# Variants of a minibinder against ribosomal protein uL6

The starting design is a helical minibinder of 93 residues that lays its first and third helices against bacterial uL6, a protein of the large ribosomal subunit. All structures and binding effects described here are computed, and none has been measured.

Target sequence: MSRIGKKPVVIPSGVTVEKKENLLTVKGPKGQLQFDINENVDVAIEEKEVVVTRRDEKKFSKSIHGTTRAIINNLVVGVSEGFTKELVLHGVGYKMEVSGKYLILSLGYSHPIYFYIPEGITMEPTQPISNTSSLKITGIDKVLIGMVASKIRSMRKPEPYKGKGFRYKDEHIIRKAGKAAKK

Starting design: MEEELSRIYIQFQKDVLEILERHEDALKNYKNRRLLRREVRELARDLRKLIREYREKYGLSEDEVRELRRIVNFGVFSMFPDPGVLNEWNRLQ

Folding the sequences together gives this model.
Amino acid sequence: MSRIGKKPVVIPSGVTVEKKENLLTVKGPKGQLQFDINENVDVAIEEKEVVVTRRDEKKFSKSIHGTTRAIINNLVVGVSEGFTKELVLHGVGYKMEVSGKYLILSLGYSHPIYFYIPEGITMEPTQPISNTSSLKITGIDKVLIGMVASKIRSMRKPEPYKGKGFRYKDEHIIRKAGKAAKK
Amino acid sequence: MEEELSRIYIQFQKDVLEILERHEDALKNYKNRRLLRREVRELARDLRKLIREYREKYGLSEDEVRELRRIVNFGVFSMFPDPGVLNEWNRLQ
């Protein structure tokens, strides 16, 4: 049984991976990211791949080994291809626009909400058509995109009866029809 | 009346962002937890002072002050989406 992860992380063309002590730096055409490697895994940088090995067979080392390999893969994909998350906003009078460094949201509160666009994030809202608009959130850091998308969605979670609010593009909203059917 | 309150909240959001920018370099480049905690405490002091100034200047209700706090929390998150900063900020709520 090998202590090497199930698959090495392939380093695509245009991406470089460097390690200094326990700090991994991943650079690509879209930017760079860094990651602190846990002491219970070894990361070896080969010509075209990154190999993650655990230092022992203990349960913690097996867990952190899988997590570390997944994180490194996300870093590589992020700096090469990038990540995108989309939200769909539904509701009369609800809209979004980008102005300078802010996303400005009209969500039925007594005032518009000015949301500062975090560094490394690009936001592309659409104009409402039939009371529906969308927001495309793009960046190289998968975790940051998830955090930002979740926070924006929380400003107006989807309503059970009318479906107003934010949803993730692939999210299915179960509406109540008055009588609770078995699901 | 509703338009006037909206203008107050919009201006408040701009003032919050200005305060956040003053702390940006220190909170994005902190060297250790002690300096991080100190800077977050100073940020919280500045933002609480801003809330008091708006409450007094405009005679805001408790519900309206609660909205100012919500604006502050969104601003802090959007400028500093760093778990270290956010954990320290949440301790001071």

From binder helix 1, Tyr9, Ile10, Gln13 and Leu17 follow a target loop and strand from His111 to Tyr116, also reaching Tyr102. In helix 3, Glu67, Arg70 and Ile71 meet the same loop. Further along, binder Phe74, Phe77, Ser78, Met79 and the loop residue Pro81 cover the strand and a target helix bearing Leu144, Met147, Val148, Lys151 and Met155. Each trial is compared with the incumbent, the best design up to that point.

## Trial 1: F77W

In this binder, F77W is predicted to reduce binding. Binder Phe77 nestles among target Phe115, Met147, Val148 and Lys151, whereas tryptophan keeps only Lys151, suggesting that the larger ring fits this mostly hydrophobic site poorly. Despite a new salt bridge between binder Glu21 and target Lys101, the starting design remains the incumbent.

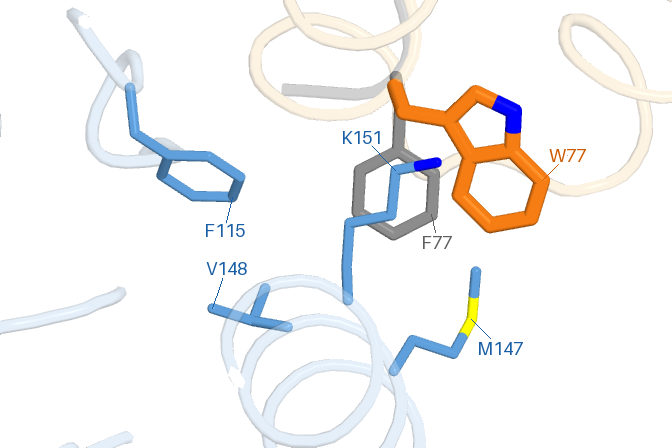
F77W, with the old side chain in gray, the new one in orange, and target Phe115, Met147, Val148 and Lys151 in blue. In every panel, a dashed line is a polar contact in that particular model; a bond that most other predictions lack is treated as absent in the text.

## Trial 2: F77K and P81W

With F77K and P81W, modeled binding appears diminished. Binder Lys77 trades the ring's packing for a backbone hydrogen bond to target Lys151. Where Pro81 touched target Leu144, Trp81 reaches Pro118 and the former partners of Phe77. The binder shifts, and its Ser78 loses packing against target Tyr116. Covering the hydrophobic site from another position apparently does not compensate, and neither mutation is kept.

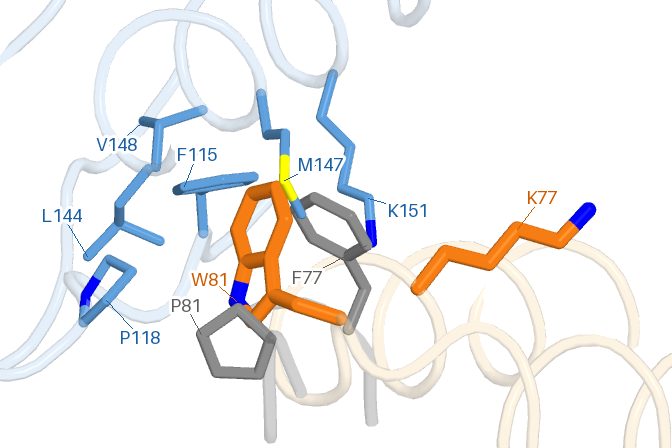
F77K and P81W beside target Phe115, Pro118, Leu144, Met147, Val148 and Lys151.

## Trial 3: Y9E and Q13N

Modeling suggests that Y9E with Q13N greatly loosens binding. In the incumbent, Tyr9 rests on target His111, and Gln13 hydrogen-bonds to the backbone of target Pro112 and Tyr114. The variant cannot be placed reliably and is dropped. Asparagine may be too short for those bonds, and glutamate lacks tyrosine's aromatic face.

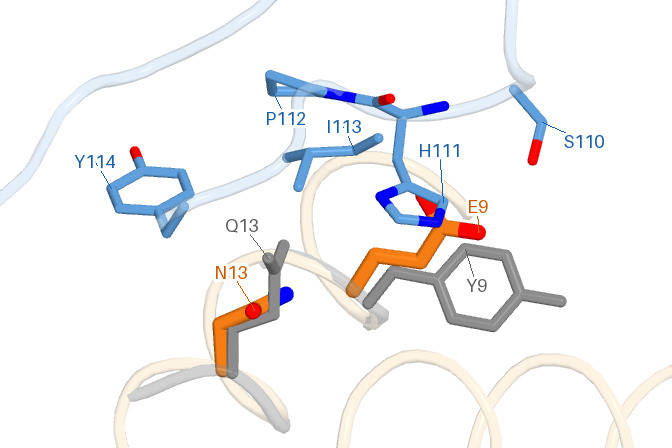
Y9E and Q13N laid onto the incumbent's pose, near target Ser110 through Tyr114.

## Trial 4: L17S and E42R

In the variant with L17S and E42R, the predicted interaction is strengthened. Binder Leu17 lies against target Tyr102 and Tyr116, while the smaller, polar Ser17 hydrogen-bonds to Tyr102. Position 42, in binder helix 2, makes no lasting target contact as either residue. This trial cannot separate the mutations, and both enter the new incumbent.

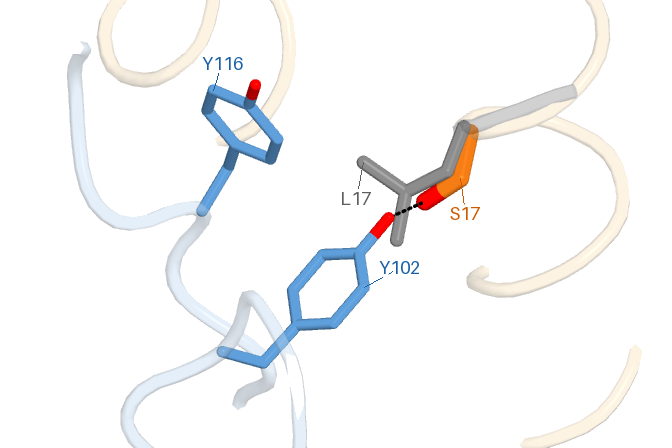
L17S beside target Tyr102 and Tyr116.

## Trial 5: Q13I and S17Q

Q13I and S17Q make for a much worse predicted binder. Ile13 still touches target Tyr114, but its hydrocarbon side chain cannot hydrogen-bond to the backbone. Binder Gln17 loses serine's bond to target Tyr102 and finds no stable partner. Losing these polar contacts plausibly explains the decline, and the incumbent stands.

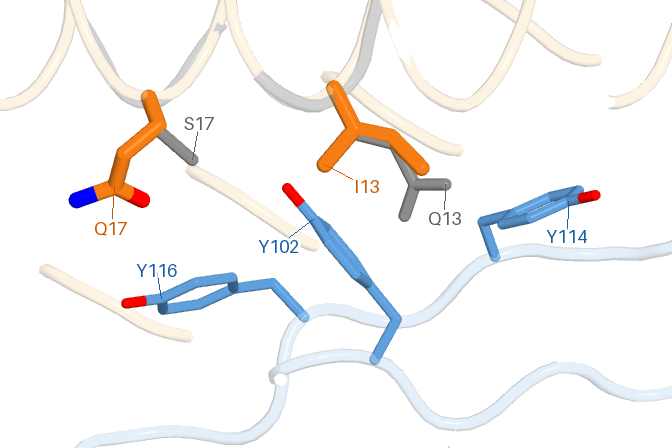
Q13I and S17Q near target Tyr102, Tyr114 and Tyr116, with the old binder laid onto the new pose.

## Trial 6: S6Y and E24M

The variant with S6Y and E24M is expected to bind worse. The incumbent's Ser6 hydrogen-bonds to the backbone of target Ser110, whereas Tyr6 leans on His111 and Pro112. Binder residue 24 only grazes target Tyr116 in either form, and Pro81 loses contact with target Pro118. The new packing may not offset these losses, and the pair is discarded.

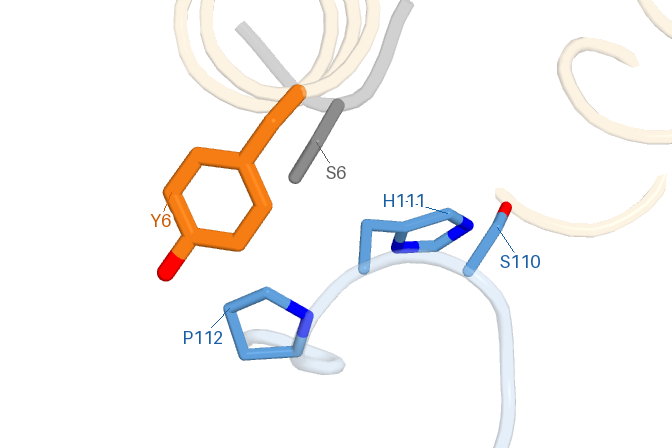
S6Y beside target Ser110, His111 and Pro112.

## Trial 7: R42E

The reversion R42E sharply reduces predicted binding. Neither side chain holds a target contact, yet binder helix 1 changes its grip: Ser6 loses its bond to target Ser110, and Ile10 and Gln13 let go of Pro112, although Gln13 gains packing on Tyr102. This single change suggests that arginine drove the gain in trial 4. Direct contacts do not explain why, though long-range electrostatics or an effect on the binder's fold might. Arg42 stays.

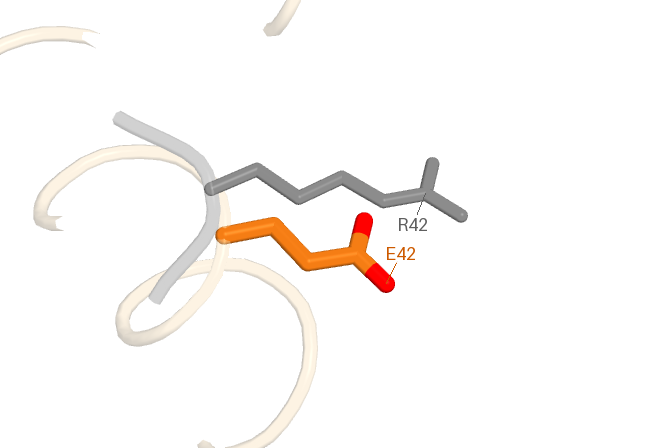
R42E, with no target residue close enough to be drawn.

## Trial 8: E67K and L86V

In the presence of E67K and L86V, computed binding appears greatly diminished. Binder Glu67 lies against target His111 and hydrogen-bonds to it, while Leu86, in helix 4, only brushes target Met147. The variant has no dependable pose and is set aside. Lysine cannot accept a hydrogen bond from histidine, which makes E67K the likelier cause, though it is not tested alone.

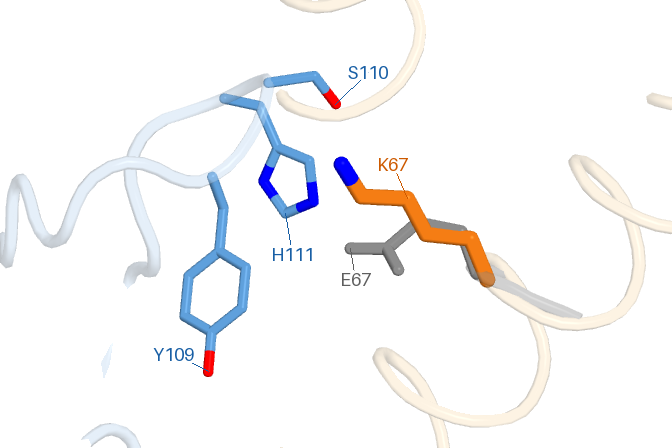
E67K laid onto the incumbent's pose, near target Tyr109, Ser110 and His111.

## Trial 9: S6L and I10W

Modeling indicates that S6L with I10W loosens binding severely. Leucine lacks the hydroxyl with which binder Ser6 can bond to target Ser110, and tryptophan may be too bulky where Ile10 fits against target Pro112 and Tyr114. With no trustworthy placement of the variant, both explanations are tentative. The incumbent is unchanged.

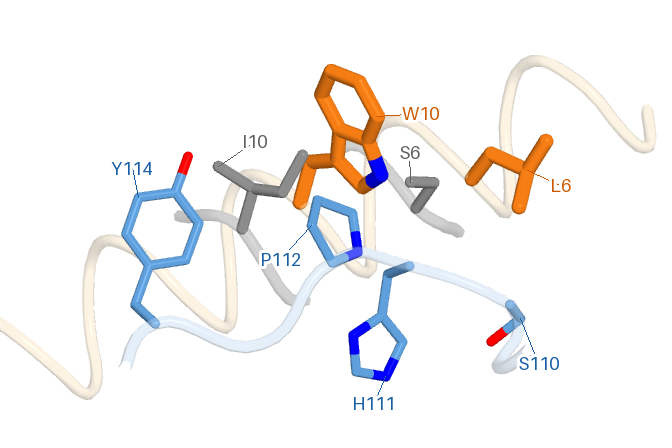
S6L and I10W near target Ser110, His111, Pro112 and Tyr114.

## Trial 10: E67R and R70E

With E67R and R70E, the predicted interaction is greatly weakened. The swap preserves net charge but replaces the binder's partners for target His111 and Tyr109, and no clear binding arrangement emerges. As in trial 8, a positive residue at position 67 may suit the histidine poorly, although losing the long Arg70 side chain could also matter. Neither mutation is retained.

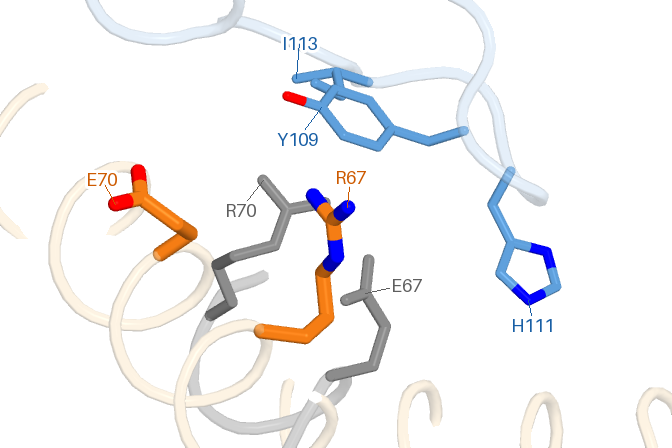
E67R and R70E near target Tyr109, His111 and Ile113.

## Trial 11: Q13F and R70L

Q13F and R70L make for a far worse binder in the predictions. Phenylalanine cannot reproduce the hydrogen bonds from Gln13 to the target backbone, and leucine may not reach target Tyr109 as Arg70 does. The variant's position on the target is uncertain, and it is not carried forward.

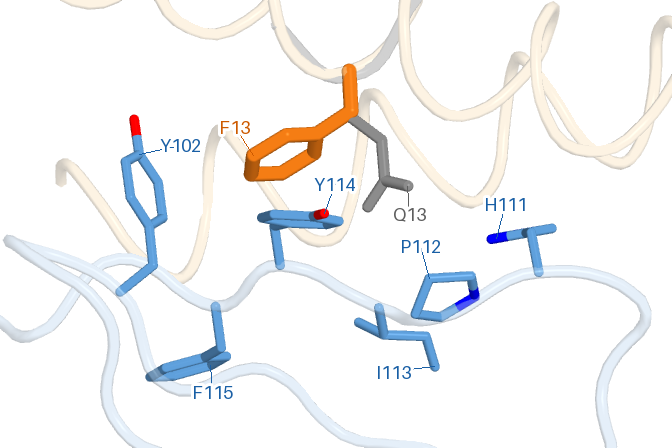
Q13F laid onto the incumbent's pose, near target Tyr102 and His111 through Phe115.

## Trial 12: Y9F and I10R

The variant with Y9F and I10R is predicted to bind much worse. Binder Phe9 preserves the contact with target His111, but Arg10 only skims Pro112 and Tyr114, against which isoleucine sat closely. A flexible, charged side chain on these rings is the more plausible liability. Both mutations are dropped.

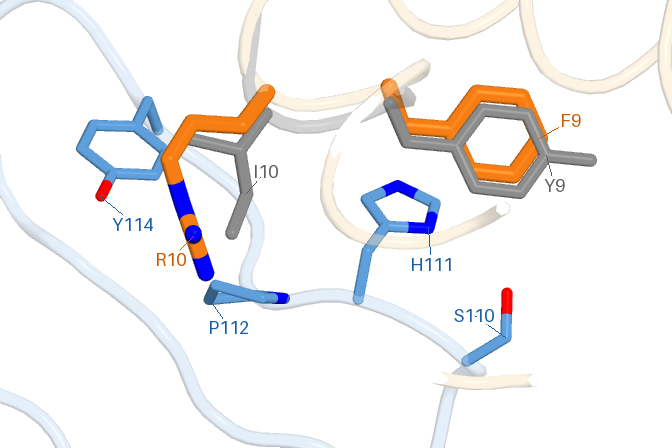
Y9F and I10R beside target Ser110, His111, Pro112 and Tyr114.

## Trial 13: F77Q and M79V

Together, F77Q and M79V strongly reduce computed binding. The binder loses the ring that occupies the site around target Phe115 and Met147, along with the long methionine that reaches Tyr116. No reliable complex is obtained, plausibly because too much hydrophobic packing is gone. The incumbent remains.

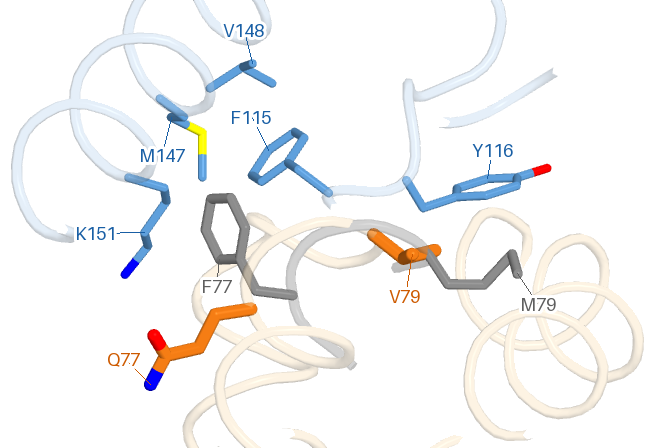
F77Q and M79V near target Phe115, Tyr116, Met147, Val148 and Lys151.

## Trial 14: F77Y

In the presence of F77Y, predicted binding appears greatly diminished. A single added hydroxyl leaves the binder without a well-defined pose. Burying that polar group among target Phe115, Met147 and Val148 may crowd the site or strip away its water without supplying a hydrogen-bond partner. Phe77 is kept.

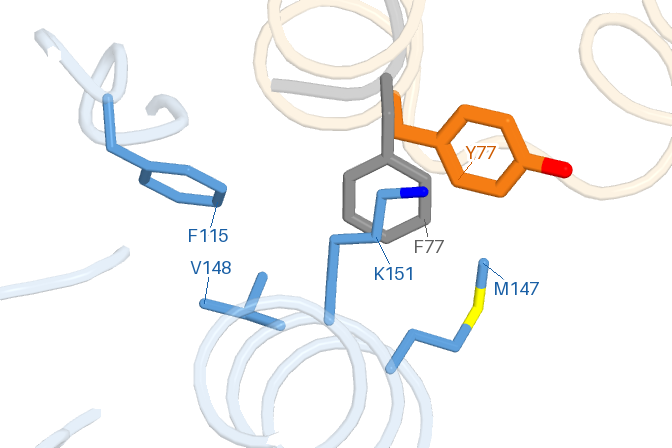
F77Y near target Phe115, Met147, Val148 and Lys151.

## Trial 15: S17F

The modeled complex suggests that S17F greatly tightens binding. Binder Ser17 offers a hydrogen bond to target Tyr102, whereas Phe17 settles against Tyr102, Tyr114 and Tyr116. An aromatic ring probably covers this tyrosine cluster more fully than serine, glutamine or the original leucine can. The variant becomes the incumbent.

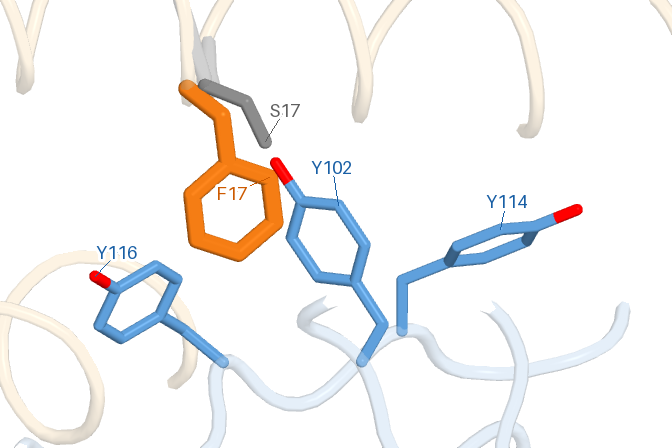
S17F beside target Tyr102, Tyr114 and Tyr116.

## Trial 16: S6R and F74I

With S6R and F74I, the computed interaction is strengthened. Binder Arg6 exchanges serine's bond to target Ser110 for packing on His111 and Pro112. Ile74 keeps the contacts that the incumbent's Phe74 makes with target Ile113 and Met155, but loses Lys151. Isoleucine may fit these nonpolar neighbors well, yet neither mutation can be credited alone, and Tyr6 made the same contacts as Arg6 in a variant that fared worse. Both mutations are kept.

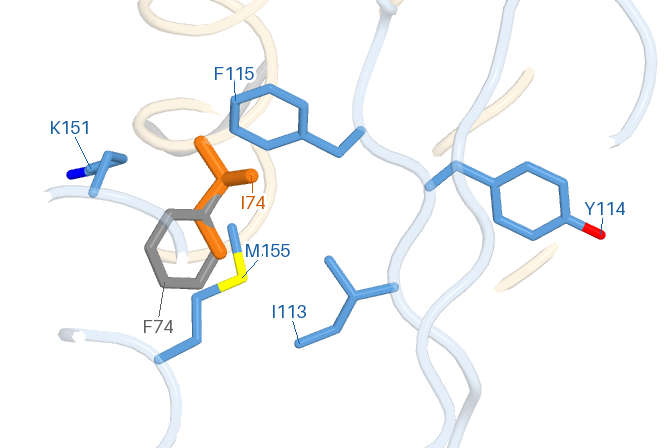
F74I beside target Ile113, Tyr114, Phe115, Lys151 and Met155.

## The design with S6R, L17F, E42R and F74I

The best design overall carries these four differences from the start. It is predicted to bind far better, and its interface is modeled with confidence.

Final design: MEEELRRIYIQFQKDVFEILERHEDALKNYKNRRLLRREVRRLARDLRKLIREYREKYGLSEDEVRELRRIVNIGVFSMFPDPGVLNEWNRLQ

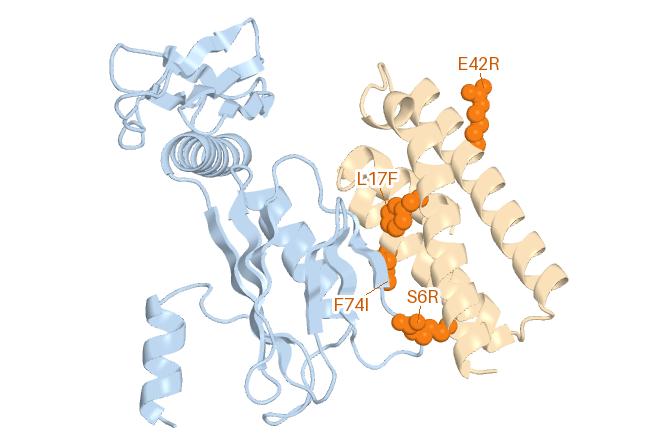
The whole final complex, with the target in pale blue, the binder in pale orange, and the side chains that differ from the start as orange spheres.

## What uL6 wants from a binder

The predictions favor two phenylalanine anchors on the binder: Phe17 against target Tyr102, Tyr114 and Tyr116, and Phe77 between target Phe115 and the helix bearing Met147 and Lys151. Single mutations support both, and they also favor arginine over glutamate at binder position 42, outside the interface.

Paired mutations give less direct support to binder Gln13 for bonding to the target backbone, Glu67 for bonding to target His111, and a compact hydrophobic Ile10 against target Pro112. Binder Arg6 and Ile74 are favored as a pair.

The predictions argue against a larger or more polar residue at binder position 77, even tyrosine. They also disfavor the variants that shorten Gln13 or make it nonpolar, put a positive charge at position 67, or bring bulk or charge to position 10.